Biochemist: The target is a Nif11 domain-containing protein from Pseudomonadota: MLEKALQRDAESRYFEKEIKKFGEVLMAEPALVEKLDTTPTKSAFIDMYCDLAKERGISFSKSDLLIAVQEQKQGQDWIIPKKVLRMIADRF

The starting nanobody, numbered sequentially rather than by an antibody scheme, is: DVQLVESGGGLVQAGGSLRLSCAASGFKLSDYSTYWGRQAPGKGREWVSGISKYGGRTAYAKSVKGRFTISRDNAKNTLYLQMNNLKPEDTALYYCARRDREERSELYWGQGTQVTVSS

Co-folded model of the target and the binder:
């Protein structure tokens, strides 16, 4: 029971590396950031965020992204560009 | 007063084309990211296309990509949706929208224009 919970916790944080990796891509590519702004809703934004990452070989789930967004609001550094933080504030 | 007024809808045969217009008043289109959405009978509202205030980049829902083109004319303060190769499943009430600056999670929607695509 405890060992399974610890394994699940470790597996649930694998996405941290992936999300931060995509954050670096977004920092380097303004065109991707501008594509994110074409989405009007939280759902469409999350879908596009994950899809753009997947195109770059970077994989994380919608729920993983939601964790990162929540922790960023609480002061955790997830390597998210300033314009993307604004888009998150507009949609969340 | 902020207004978004859609026009250009109508009845069209499958394979045909329509150009929708959204005349904006009370604000400059270039200051806002703006969008087209649609709602078919008995379904929820679906995003169709968007154009960003940041550099004017565009994107499309998968169901319309390659067939629809969003554009805007800042001098006329008008947003457009060129719809080509229309299909019966494109039948819907089409709305333009902008993000509400004051209530950021909200969108301001127009009244809509009906597009009906016959078989």

Where do they meet?

Structural biologist: The nanobody's Y35 and W47 rest on the target's T39–P40 loop. CDR2 lies along the target helix bearing E34 to T38, while CDR3's R99 and R104 reach target D90. All structures and binding effects here come from evaluating computer-built interfaces, not from measurement.

Biochemist: Call the best design so far the template. Does Y35L+G50P undermine what it already does well?

Structural biologist: Yes, it undermines predicted binding. In CDR1, Y35 covers target T38, T39 and P40, while CDR2's G50 grazes T38. The candidate has no reliable pose. Losing the aromatic ring or constraining the backbone with proline could be responsible.

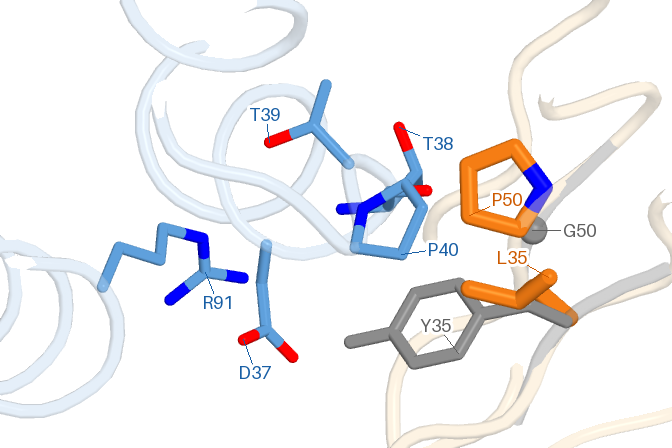
Y35L+G50P near target D37 to P40, with old side chains gray, new ones orange and target residues blue. Only one of the repeated predictions is pictured each time, with dashes for its possible hydrogen bonds; some don't hold up in repeat predictions, and the text doesn't count them.

Biochemist: Hypothetically, would S33P+R101E make binding worse or better?

Structural biologist: Far better, by prediction, and this becomes the template. In CDR1, P33 trades serine's hydrogen bond to target D37 for packing. Binder S52 switches its hydrogen bond from target D37 to E34, and binder T58's backbone gains one to target K35. CDR3 position 101 makes no lasting contact either way, but neither substitution is tested alone.

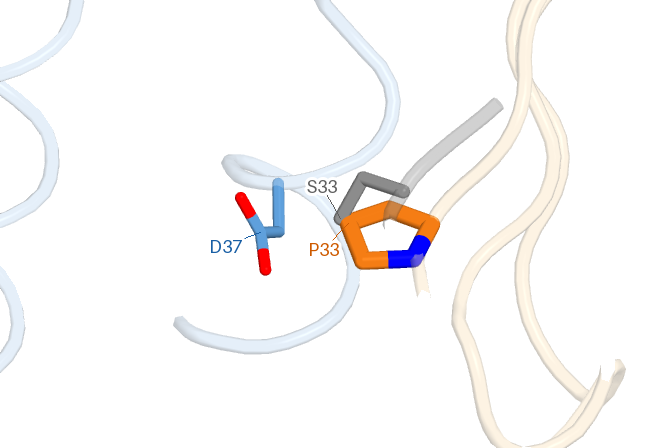
S33P beside target D37.

Biochemist: What's the binding outcome of G50V+L107K?

Structural biologist: A large predicted reduction, with no dependable pose. Valine may crowd target T38, while lysine puts a charge where CDR3's L107 makes a hydrophobic contact with target P40.

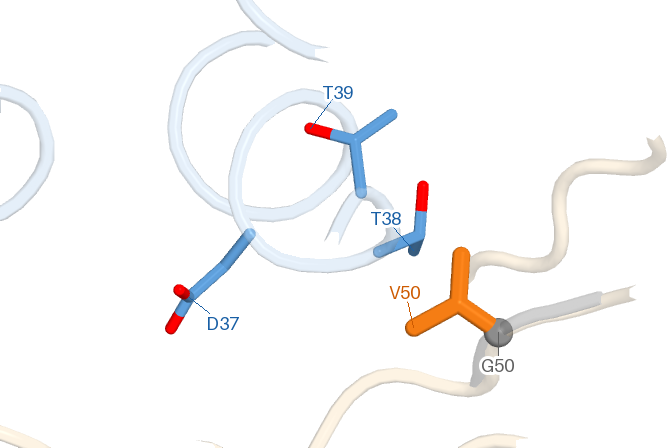
G50V beside target D37, T38 and T39.

Biochemist: Classify G50A+I51Y as affinity-enhancing, affinity-reducing or neutral.

Structural biologist: Strongly affinity-reducing, as modelled. Both original CDR2 residues only brush target T38, and the candidate cannot be placed with confidence. Added bulk at either position may be the problem.

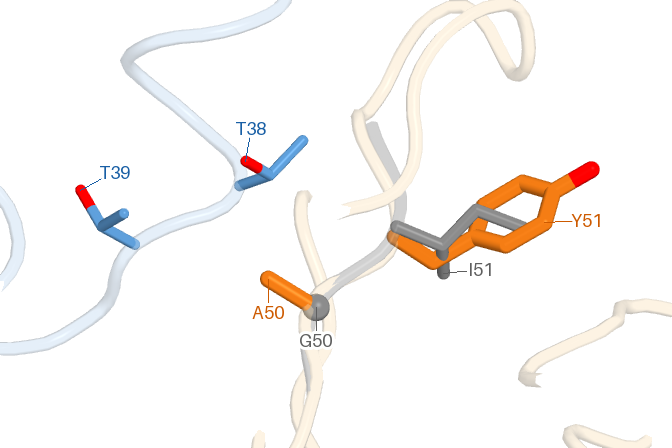
G50A+I51Y near target T38 and T39.

Biochemist: True or false: S52K strengthens binding.

Structural biologist: False; predicted binding gets much weaker. Binder S52 sits against target E34 and hydrogen-bonds to it. Lysine might seem a natural partner for glutamate, but no convincing pose emerges, perhaps because it is too long for the space.

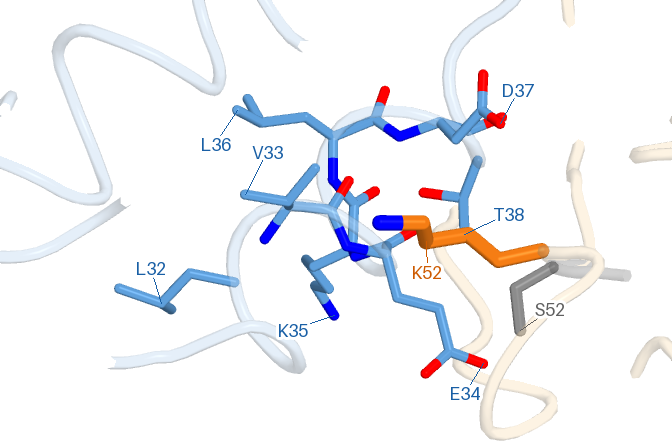
S52K with target residues L32 to T38.

Biochemist: Would E103N outcompete the template for the target?

Structural biologist: Yes, it is predicted to, so it becomes the template. Neither residue at this CDR3 position touches the target consistently, so contacts don't explain the gain. Removing a negative charge might ease the loop's approach to target D90.

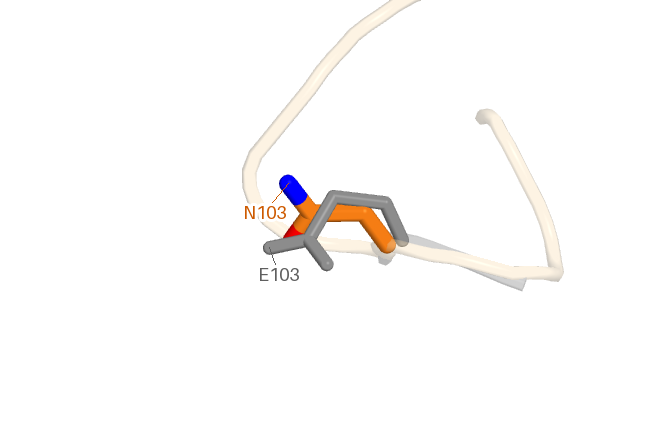
E103N, with no target residue close enough to draw.

Biochemist: Does S105E undermine what the template does well?

Structural biologist: Yes, it severely undermines computed binding. CDR3's S105 skims target D90, and glutamate skims both A89 and D90. Binder R99 gains a hydrogen bond to D90's backbone, but repulsion between the neighbouring carboxylates plausibly outweighs it.

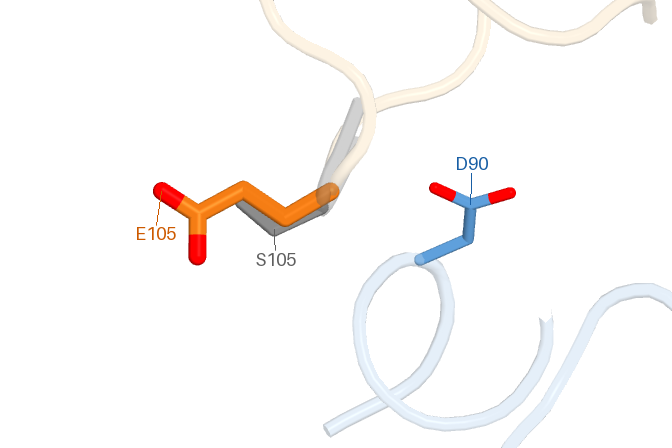
S105E beside target D90.

Biochemist: Would G50S, hypothetically, make this a worse or better binder?

Structural biologist: Much worse, in the prediction. Glycine's glancing contact with target T38 gives way to an uncertain pose. This candidate isolates position 50, suggesting that even a small side chain is too much, or that the backbone needs glycine's freedom.

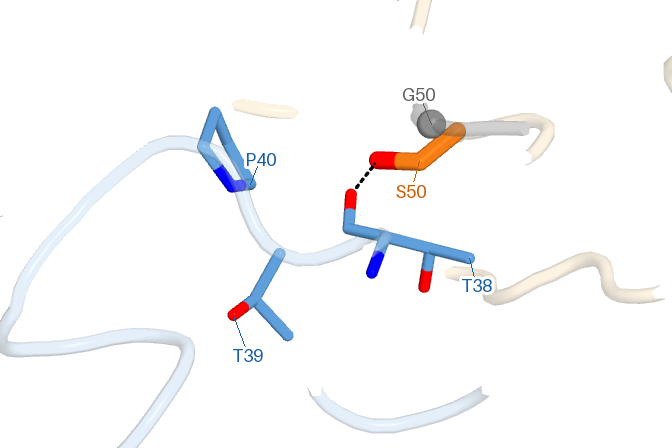
G50S near target T38, T39 and P40.

Biochemist: What's the outcome of Y35R+R104K?

Structural biologist: A steep reduction in expected binding. In this template, Y35 hydrogen-bonds to target D37's backbone besides covering T38 to P40, and binder R104 forms a salt bridge with target D90. The candidate finds no settled pose. Arginine lacks the aromatic ring, and lysine keeps the charge but changes its geometry; either could matter.

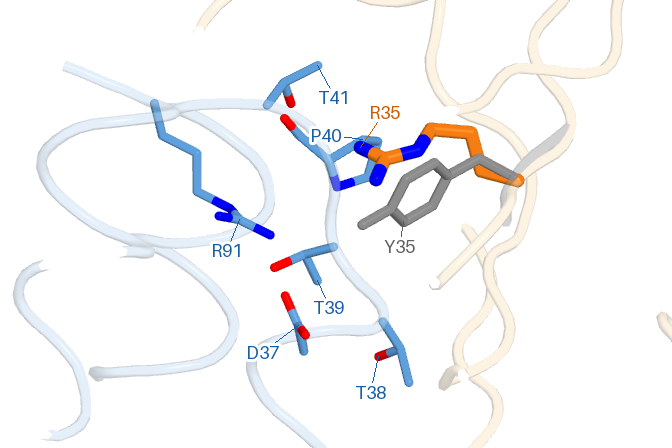
Y35R with target D37 to T41 and R91.

Biochemist: How would you classify Y54R+R99P: enhancing, reducing or neutral?

Structural biologist: Sharply reducing for predicted affinity, with no trustworthy pose. CDR2's Y54 leans on target E34, while binder R99 hydrogen-bonds to target P40's backbone and contacts D90. Proline cannot donate that bond and may reshape CDR3, though Y54R could contribute too.

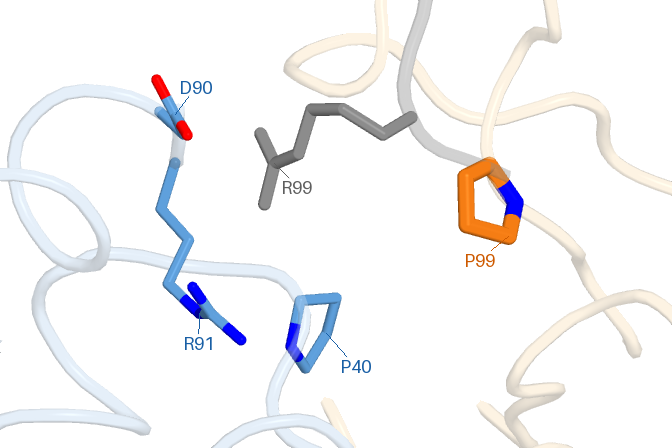
R99P near target P40, D90 and R91.

Biochemist: True or false: Y35F strengthens binding.

Structural biologist: False; modelled binding gets weaker. Phenylalanine still covers target T38, T39 and P40, but loses the hydrogen bond to D37's backbone. The ring apparently supplies the packing, and tyrosine's hydroxyl adds a useful polar anchor.

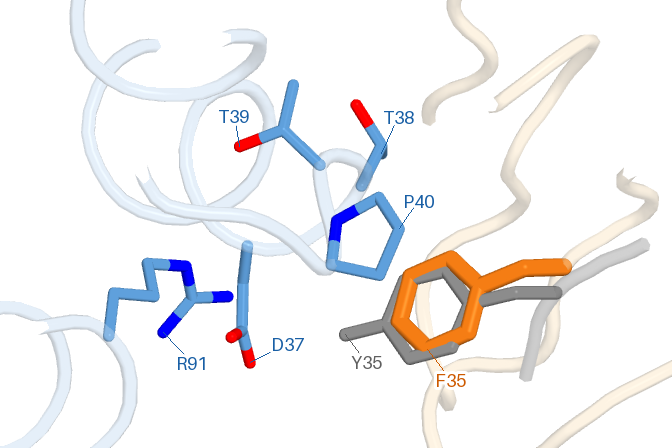
Y35F with target D37 to P40 and R91.

Biochemist: Would T58A+A59H outcompete the template?

Structural biologist: No, it is expected to lose badly, and its placement is unresolved. In CDR2, T58 bonds to target K35 through its backbone, which alanine could also do. Binder A59 lightly touches target K35, T38 and M48, so crowding by histidine is a plausible, though unisolated, cause.

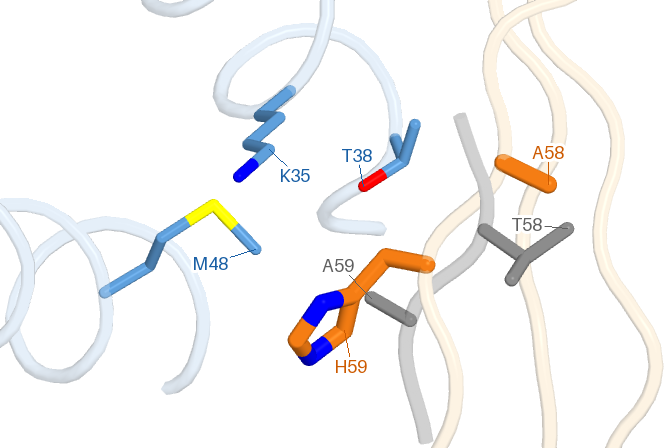
T58A+A59H near target K35, T38 and M48.

Biochemist: Does R99Y undermine the template's hold on the target?

Structural biologist: Yes, the predicted hold is far weaker, with no reliable pose. Arginine spans target P40's backbone and acidic D90. Its reach and charge probably suit that spot better than a neutral ring, despite the target's positive R91 nearby.

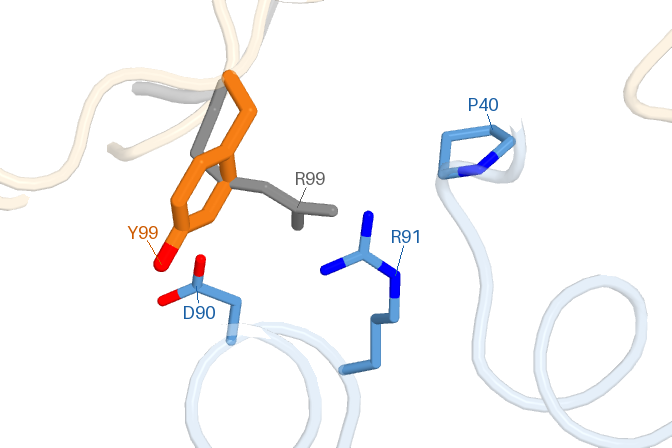
R99Y near target P40, D90 and R91.

Biochemist: Hypothetically, would Y54Q+R57I bind worse or better?

Structural biologist: Better, as computed, and it becomes the template. In CDR2, Q54 gives up tyrosine's contact with target E34, while I57 keeps arginine's packing against E34 and K35 and adds A31. Isoleucine may suit the nonpolar portions of those side chains. In the framework, W47 gains packing on target T38 and a hydrogen bond to its backbone, and K62 gains a salt bridge to target D51. Binder P33 loses its packing on target D37, and binder S52 its hold on E34. The gain may reflect this broader resettling, and the credit belongs to the pair.

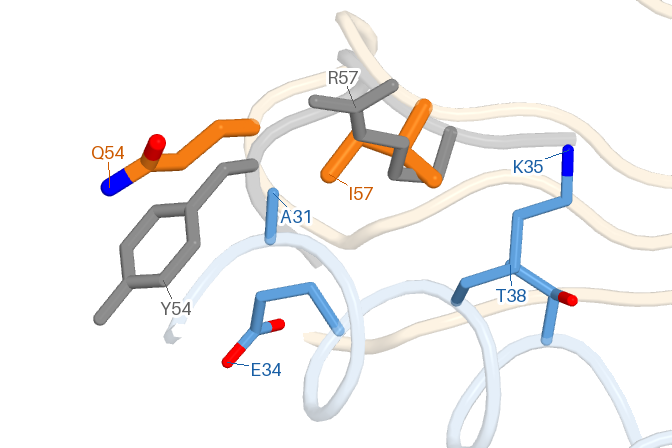
Y54Q+R57I with target A31, E34, K35 and T38.

Biochemist: What does R104P do to binding?

Structural biologist: It brings a large predicted reduction. Binder R104 lies against target R86 and D90, forming a salt bridge with D90; proline keeps only the D90 packing. Binder R99 picks up contact with target R91 but loses its own D90 salt bridge, and binder W47 loses packing on target T38. Leaving D90 without either charged partner probably explains much of the cost.

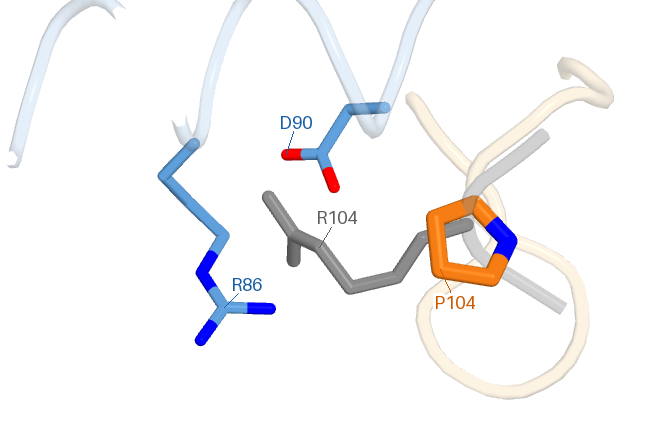
R104P beside target R86 and D90.

Biochemist: Classify L29I+S30I: affinity-enhancing, affinity-reducing or neutral?

Structural biologist: Neutral in the prediction, so the template stays. Neither CDR1 position engages the target steadily, before or after. Packing on target T38 simply passes from binder W47 to A59.

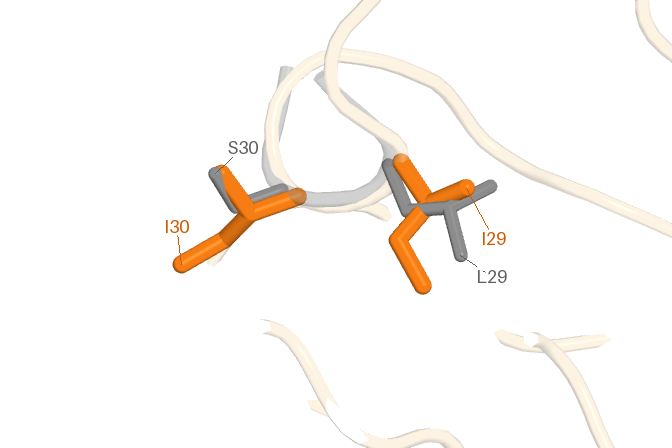
L29I+S30I, with no target residue near enough to show.

Biochemist: True or false: P33R+G50L strengthens binding.

Structural biologist: False; computed binding gets far weaker, without a credible pose. Binder P33 and G50 only graze target D37 and T38, respectively. Arginine could in principle pair with D37, but leucine probably doesn't fit where even serine is poorly tolerated. The effect of P33R alone is unknown.

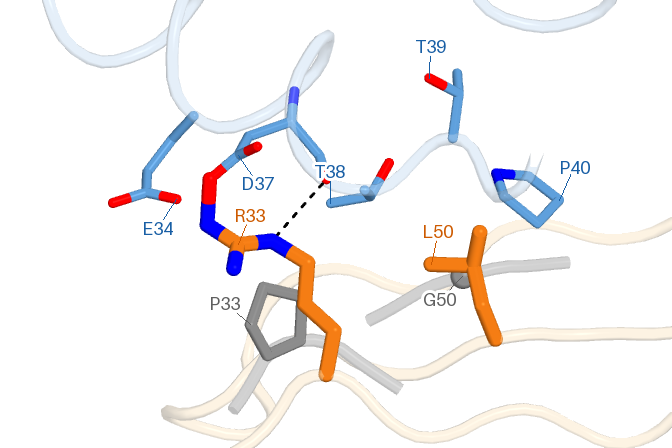
P33R+G50L with target E34 and D37 to P40.

Biochemist: Which design comes out best overall?

Structural biologist: The one carrying S33P+Y54Q+R57I+R101E+E103N: DVQLVESGGGLVQAGGSLRLSCAASGFKLSDYPTYWGRQAPGKGREWVSGISKQGGITAYAKSVKGRFTISRDNAKNTLYLQMNNLKPEDTALYYCARRDEENRSELYWGQGTQVTVSS

It is predicted to bind far better than the starting nanobody, with moderate confidence in its interface.

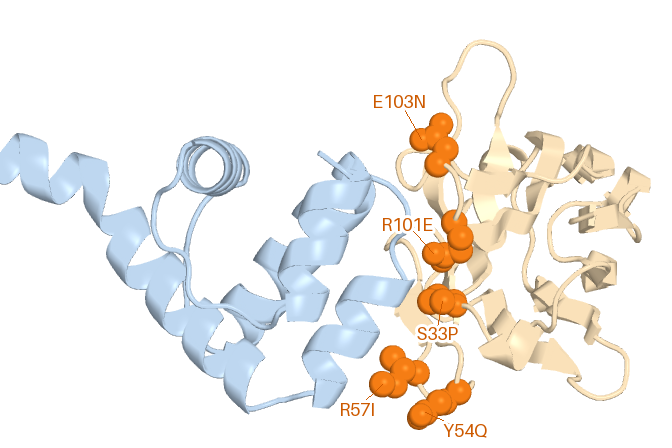
The final complex, with the target pale blue, the binder pale orange and side chains that differ from the start as orange spheres.

Biochemist: What does this target want from a binder?

Structural biologist: Around target D37 to P40, the predictions favor aromatics that both pack and hydrogen-bond to the target backbone, namely binder Y35 and W47, with hydrophobic L107 against P40. At target D90, they favor long, positive side chains, the binder's R99 and R104. Along the target's A31 to K35, they favor aliphatic I57, introduced together with Q54. Binder T58's backbone bond to target K35 and binder K62's salt bridge to target D51 complete the interface. P33 with E101, and neutral N103, are also favored despite little direct contact.

The predictions argue for keeping binder position 50 as glycine, and 52 and probably 59 small. They disfavor removing Y35's hydroxyl, replacing R99 or R104, and placing an acid at binder position 105, beside target D90.